Student: The surface this binder covers is a patch of strands and neighbouring loops on a CspA family cold shock protein from Lentzea. The binder is a helical minibinder of 89 residues.

The target sequence: MMLRDYGSDARQGDFVEFTVDGEEPRKGIVMMLRSVGEKLHYVVQDELTRDRHEIPVQRIACVLERHATP

The starting binder: SSKKVRDRLIKTAVKVMKVGFGVSKSKVAAIEEYFKKNAENMPDHENMTPAERTSIMSSLAGIGVPLTDDMIDNLMMNVTDAIKEAKAQ

Folding the sequences together gives this model.
């Protein structure tokens, strides 16, 4: 349960592994969330390319590092 | 209708806070009440003053949901977009 839902539980600030269009997994930081209608997307900044990717929540493979809340 | 706009605002705020920020399910009722009470006075994110930001942050902290500046920005951007979408329908 928890591991299977982990990707959909990514939070703003988390360092995550994600996929784009069936490519090899990438890593990045969730910069923000966007609610579009009934769907929730993540905006993830790729750690290597620095590009921002707007992806649906199910494209998060896992949370690699949880952002500490102050 | 203003009910339609209010319902959309509340749904969006709860979704962002619960899913995006990891806010506990136990806080959902308090969050809903806050946004229900303040729906008609909610500032646009792009026009939100520092005083308005502090007021919102303080109110949410008071119900046990302290948010960072980045979280407030993300929340208010989505709330603003939801209001605009609901009014356009």
């Amino acid at each position: 349960m928890m591991l299977r839902d982990y990707g959909s539980d990514a939070r703003q600030g988390d360092f995550v592994e994600f996929t784009v269009d069936g490519e090899e997994p990438r890593k990045g930081i969730v910069m923000m969330l966007r609610s579009v209608g009934e769907k929730l997307h993540y905006v993830v900044q790729d750690e290597l390319t620095r590009d921002r990717h707007e992806i649906p929540v199910q494209r998060i493979a896992c949370v690699l590092e949880r952002h500490a809340t102050p | 209708s203003s009910k339609k706009v209010r319902d959309r605002l509340i749904k969006t705020a709860v979704k962002v806070m619960k899913v995006g920020f990891g806010v506990s399910k136990s806080k959902v009722a308090a969050i809903e009440e806050y946004f229900k009470k303040n729906a008609e006075n909610m500032p646009d994110h792009e026009n939100m003053t520092p005083a308005e930001r502090t007021s919102i942050m303080s109110s949410l902290a008071g119900i046990g949901v302290p948010l960072t500046d980045d979280m407030i920005d993300n929340l208010m951007m989505n709330v603003t977009d939801a209001i605009k979408e609901a009014k356009a329908q």

How should I read each candidate?

Tutor: Every structure and binding outcome here is a computed prediction, and none comes from an assay. Each candidate makes substitutions in the incumbent, the best binder so far, and is compared with it. At the start, the binder meets the target mainly through helices 1 and 4.

Student: Do F21→E and M71→L improve complementarity at the interface?

Tutor: No, predicted binding worsens. F21 in helix 1 rests against target Q12, which M71 in helix 4 only grazes. The candidate has no reliable placement, so its contacts are unknown. Trading an aromatic ring for a charge may cost packing, but the two effects can't be separated.

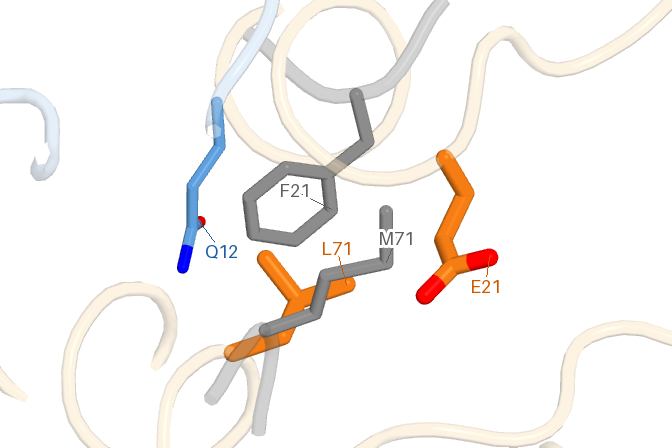
M71→L and F21→E beside target Q12, with old side chains in gray, new ones in orange and target residues in blue. Only one of the repeated predictions is pictured each time, with dashes for its possible hydrogen bonds; the description keeps to bonds found in a majority of the models.

Student: Do G20→S and D70→F strengthen or weaken the complex?

Tutor: They weaken the modelled complex. G20 in helix 1 and D70 in helix 4 both hydrogen-bond to target Q12 through their backbones. Such bonds can in principle survive a new side chain, but this candidate's position is too uncertain to tell.

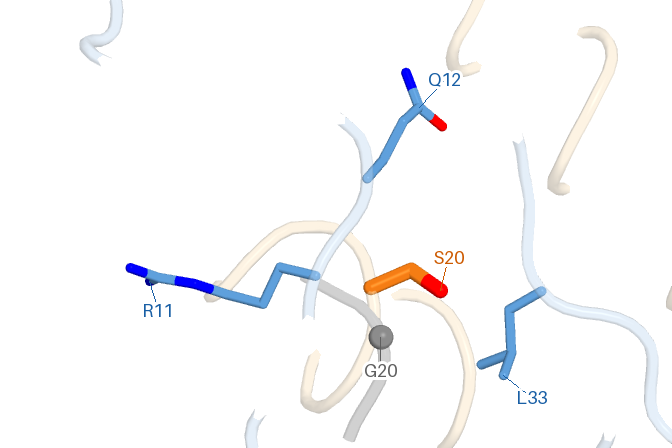
G20→S with target R11, Q12 and L33.

Student: I'm curious whether D70→I with N74→Y leaves the target bound more firmly.

Tutor: No, less firmly, by prediction. N74 in helix 4 lies against target Q12 and M32 and hydrogen-bonds to the backbone of target L33. No dependable arrangement emerges afterwards. Tyrosine may be too bulky there, though the change at D70 could also matter.

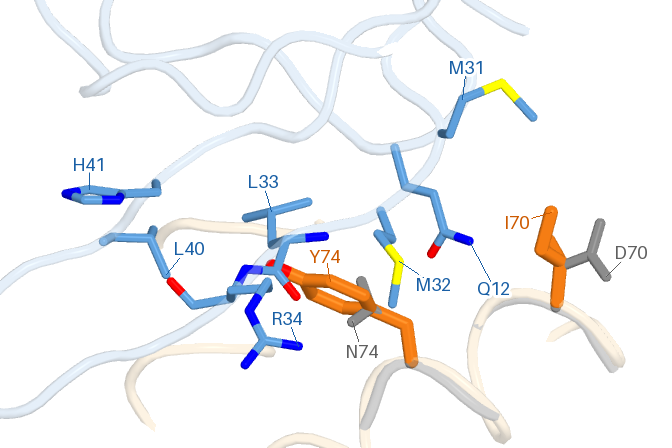
N74→Y and D70→I laid onto the incumbent's pose, near target Q12, M32 and L33.

Student: Are F21→L and N78→K likely to reinforce the interaction?

Tutor: No, they are expected to undermine it. Besides removing the F21 ring from target Q12, they replace a helix 4 amide that hydrogen-bonds to the backbone of target L33 and S35 and leans on R34. Lysine seems a poor mimic of that short amide, but its contacts are unresolved.

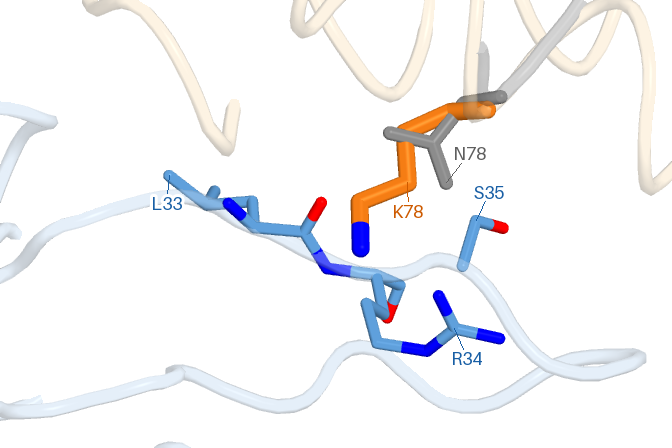
N78→K laid onto the incumbent's pose, with target L33, R34 and S35.

Student: Do V19→A and N74→Q make the surfaces fit better?

Tutor: No, computed binding worsens. V19 in helix 1 covers target L40, and alanine offers less hydrophobic surface. Glutamine lengthens the side chain that reaches the target's L33 backbone. Either might hurt, and there is no trustworthy structure to choose between them.

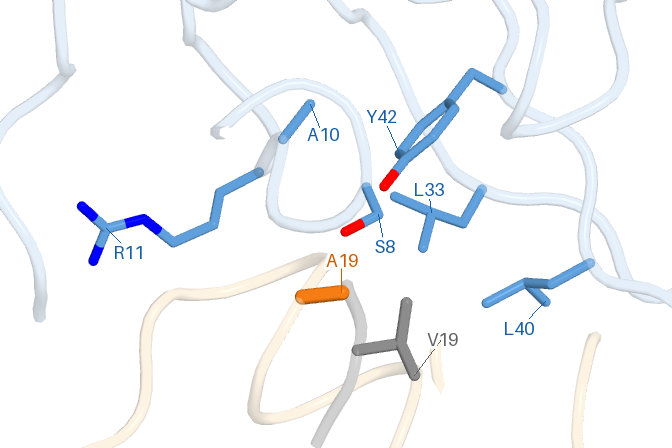
V19→A with target residues including L33, L40 and Y42.

Student: Does F21→I alone strengthen or weaken the complex?

Tutor: It weakens the predicted complex, and the binder's placement is uncertain. Isoleucine is still hydrophobic, so I infer that the flat ring lying against target Q12 offers something a branched chain doesn't.

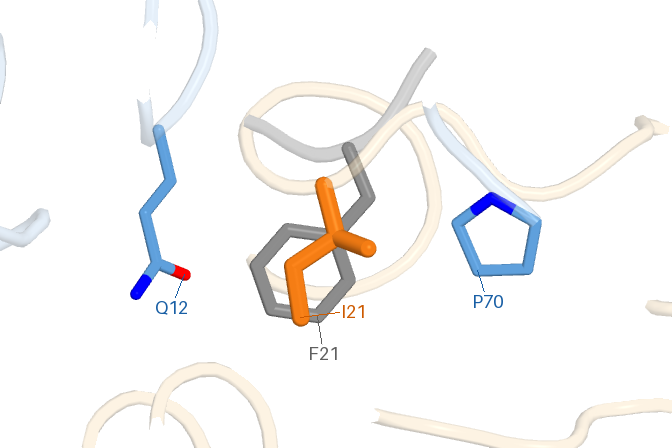
F21→I with target Q12 and P70.

Student: Would V16→H with D70→N hold the target more firmly?

Tutor: No, less firmly in the model. V16 in helix 1 only brushes target S35, and D70 bonds to target Q12 through its backbone. With no clear view of the replacements, those contacts don't explain the loss.

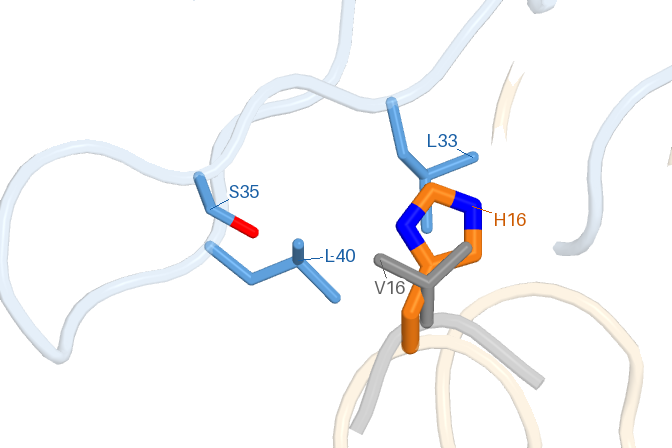
V16→H with target L33, S35 and L40.

Student: Is the interaction likely to be reinforced by K15→S and V16→Y?

Tutor: No, the prediction has it undermined. K15 in helix 1 hydrogen-bonds to the backbone of target E38 and lies along L40. Serine is probably too short for that, while tyrosine adds bulk near target S35. Neither can be placed with confidence.

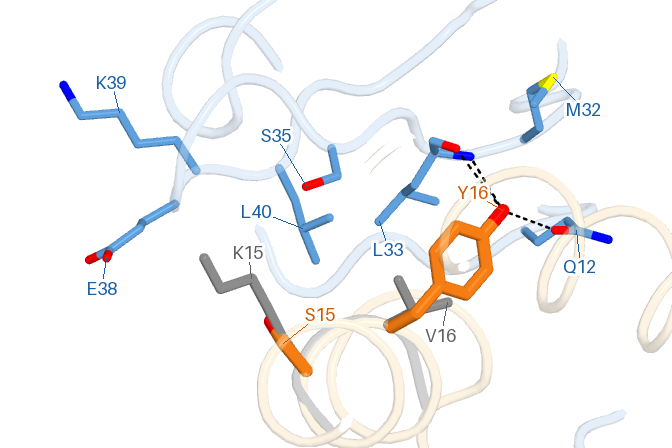
V16→Y and K15→S with target residues including S35, E38 and L40.

Student: Does G20→A improve complementarity?

Tutor: No, modelled binding worsens. G20 comes close enough to target Q12 for their backbones to hydrogen-bond. Even a methyl group might disturb that approach, although the candidate's geometry is unsettled.

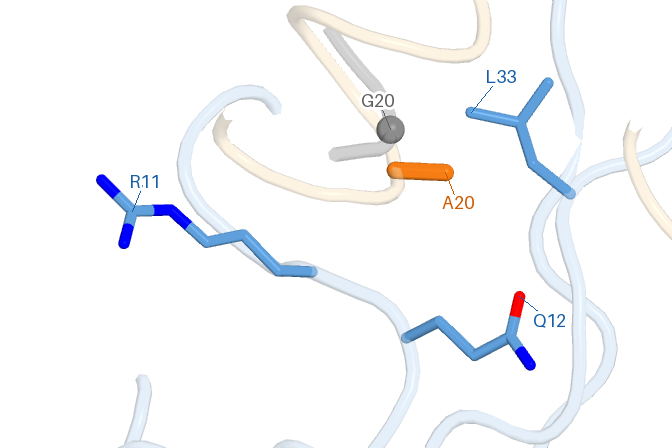
G20→A with target R11, Q12 and L33.

Student: Does M77→W strengthen the complex or weaken it?

Tutor: It does neither to any clear degree in the prediction, so the starting design remains the incumbent. M77 in helix 4 sits against target M32. Whether tryptophan keeps that contact is unclear, because the candidate has no convincing placement.

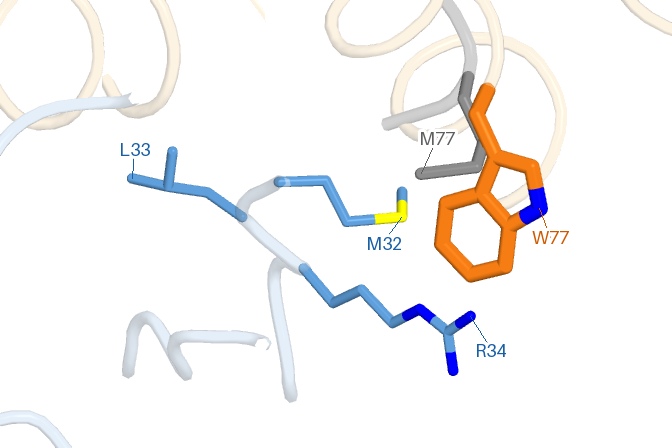
M77→W with target M32, L33 and R34.

Student: I'd like to know whether N74→T leaves the target bound more firmly.

Tutor: Yes, far more firmly by prediction, and this candidate becomes the incumbent. Threonine gives up asparagine's contact with target M32 and its bond to the L33 backbone. It still lies against target Q12, now hydrogen-bonds to it, and also touches L33. Its hydroxyl and methyl groups plausibly suit this pairing of a polar and a hydrophobic neighbour.

The binder shifts as well. Its K15 exchanges the bond to the target's E38 backbone for bonds to S35 and the G37 backbone, and its F21 reaches target L33. The gain may therefore come partly from better seating overall.

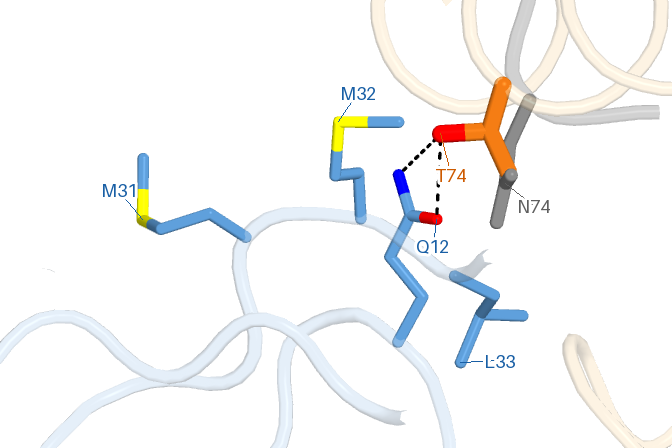
N74→T with target Q12, M31, M32 and L33.

Student: With T74 in place, is G20→A likely to reinforce the interaction?

Tutor: No, it is expected to undermine it severely. Alanine keeps the backbone bond to target Q12 and adds contact with L33. However, binder F21 loses target L33, and binder K15 loses its bonds to target S35 and G37. The methyl seems to win its contact at its neighbours' expense.

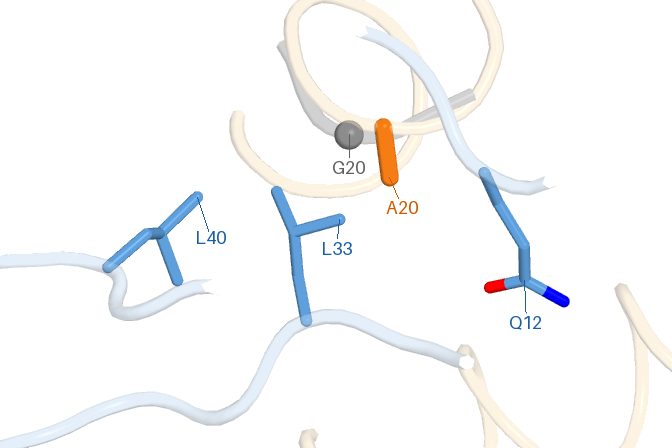
G20→A with target Q12, L33 and L40.

Student: Do F21→L and V23→S improve the fit?

Tutor: No, predicted binding is far worse. The incumbent's F21 touches target Q12 and L33, and its loop residue V23 meets target P70. The new contacts can't be read reliably, but both substitutions plausibly remove useful nonpolar surface.

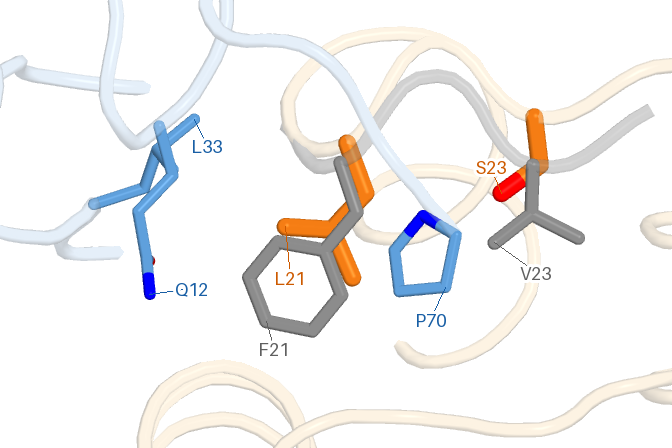
F21→L and V23→S with target Q12, L33 and P70.

Student: Do E46→K and P66→N strengthen or weaken the complex?

Tutor: They strengthen the computed complex, and both join T74 in the new incumbent. Both lie in binder loops. Position 46 has no lasting contact with the target before or after, and N66 only skims target P70, where proline rests against it. These contacts don't explain the gain, and neither substitution can be credited alone.

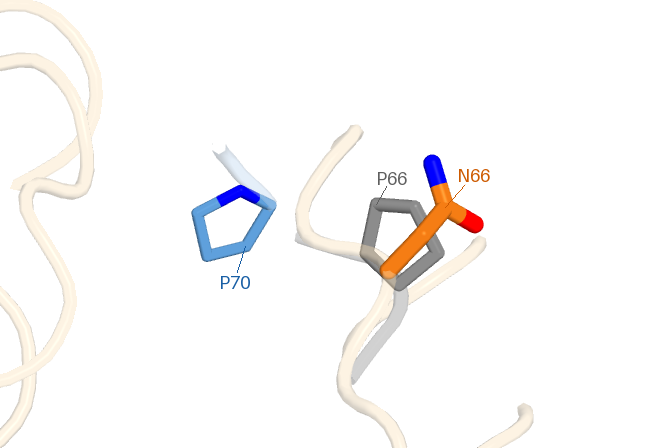
P66→N with target P70.

Student: Is the target held more firmly with V19→W and D70→S?

Tutor: No, far less firmly in the model. Serine preserves the backbone bond to target Q12, but tryptophan touches target M1 in place of valine's partner, L40. The large ring may not fit the valine's site, though losing the aspartate could contribute.

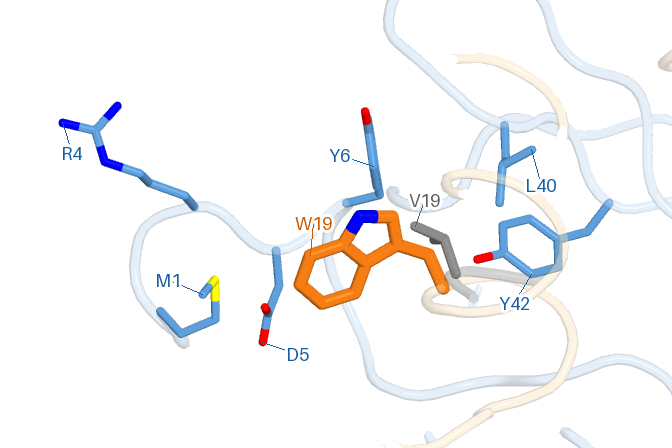
V19→W with target residues including M1, L40 and Y42.

Student: Are D70→E and T74→N likely to reinforce the interaction?

Tutor: No, they are predicted to undermine it greatly. E70 loses the backbone bond and hardly reaches target Q12. N74 returns to target M32 and the L33 backbone, giving up threonine's hold on Q12. Binder K15 also loses target G37, and binder F21 loses target L33. This largely reverses the changes seen with N74→T, which points to position 74 without clearing E70.

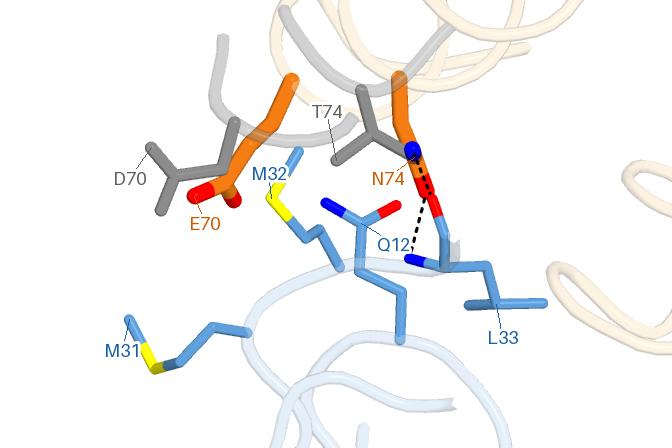
T74→N and D70→E with target Q12, M31, M32 and L33.

Student: Do V16→F and D70→T improve complementarity?

Tutor: No, computed binding worsens sharply. T70 keeps the backbone bond to target Q12. Where valine lightly touches target L33 and L40, phenylalanine presses on both and on S35. Meanwhile binder K11 loses its salt bridge to target E38, and binder K15 loses target G37 and L40. The ring may crowd out the lysines, though its effect isn't isolated.

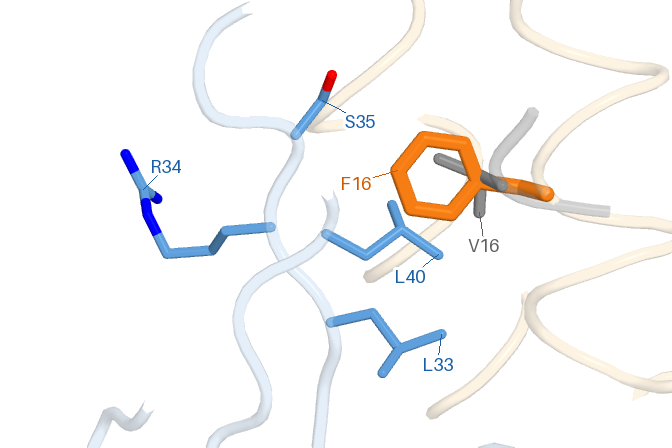
V16→F with target L33, R34, S35 and L40.

Student: Does F21→H strengthen or weaken the complex?

Tutor: It greatly weakens the predicted complex. Histidine stays against target Q12 and adds a hydrogen bond to it, but drops phenylalanine's contacts with target L33 and P70. Binder V23 also loses target P70, and binder K15 its bond to target G37. Apparently the new polar bond can't replace the hydrophobic coverage.

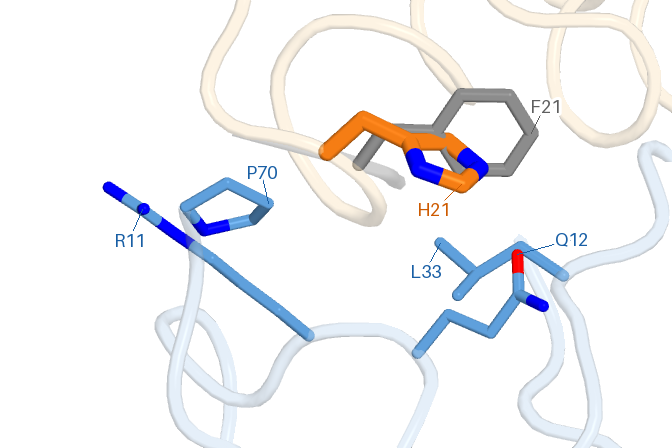
F21→H with target R11, Q12, L33 and P70.

Student: Which design comes out best overall?

Tutor: The one carrying E46→K, P66→N and N74→T. It is predicted to bind far better than the start, with a confidently modelled interface.

Its sequence: SSKKVRDRLIKTAVKVMKVGFGVSKSKVAAIEEYFKKNAENMPDHKNMTPAERTSIMSSLAGIGVNLTDDMIDTLMMNVTDAIKEAKAQ

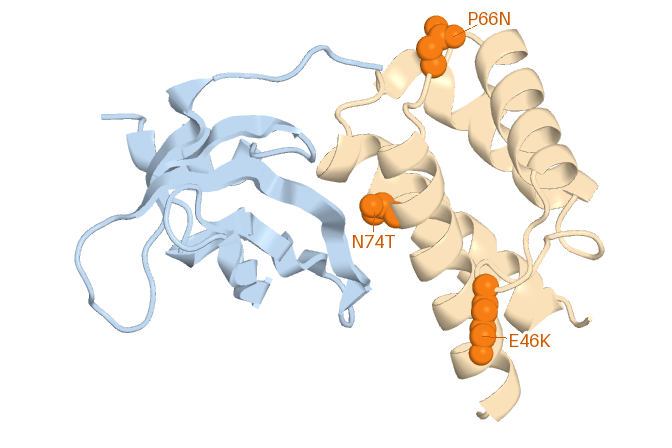
The whole final complex, with the target pale blue, the binder pale orange and the side chains that differ from the start as orange spheres.

Student: What does this target want from a binder?

Tutor: The predictions favor a close fit around target Q12 and L33. On the binder, that means threonine at 74, the one substitution that gives a large gain by itself, along with glycine at 20 and phenylalanine at 21. Binder D70 adds a backbone bond to Q12. Every candidate replacing it fares worse, though always with a second substitution.

Along helix 1, the favored design pairs K11 with target E38, extends K15 to target S35 and G37, and sets compact V19 against target L40. In helix 4, the N78 amide bonds to the target's strand backbone, and M77 covers target M32, where tryptophan brings no clear benefit. The binder's nonpolar F21, V23, L67 and M71 gather around target P70. Its K46 and N66 are favored as a pair, for reasons the contacts don't reveal.

The predictions argue against adding a side chain at binder position 20, replacing the phenyl ring at 21 or, less certainly, putting large rings at 16 and 19. They favor keeping the contacts of both helices together over gaining a local contact that displaces others.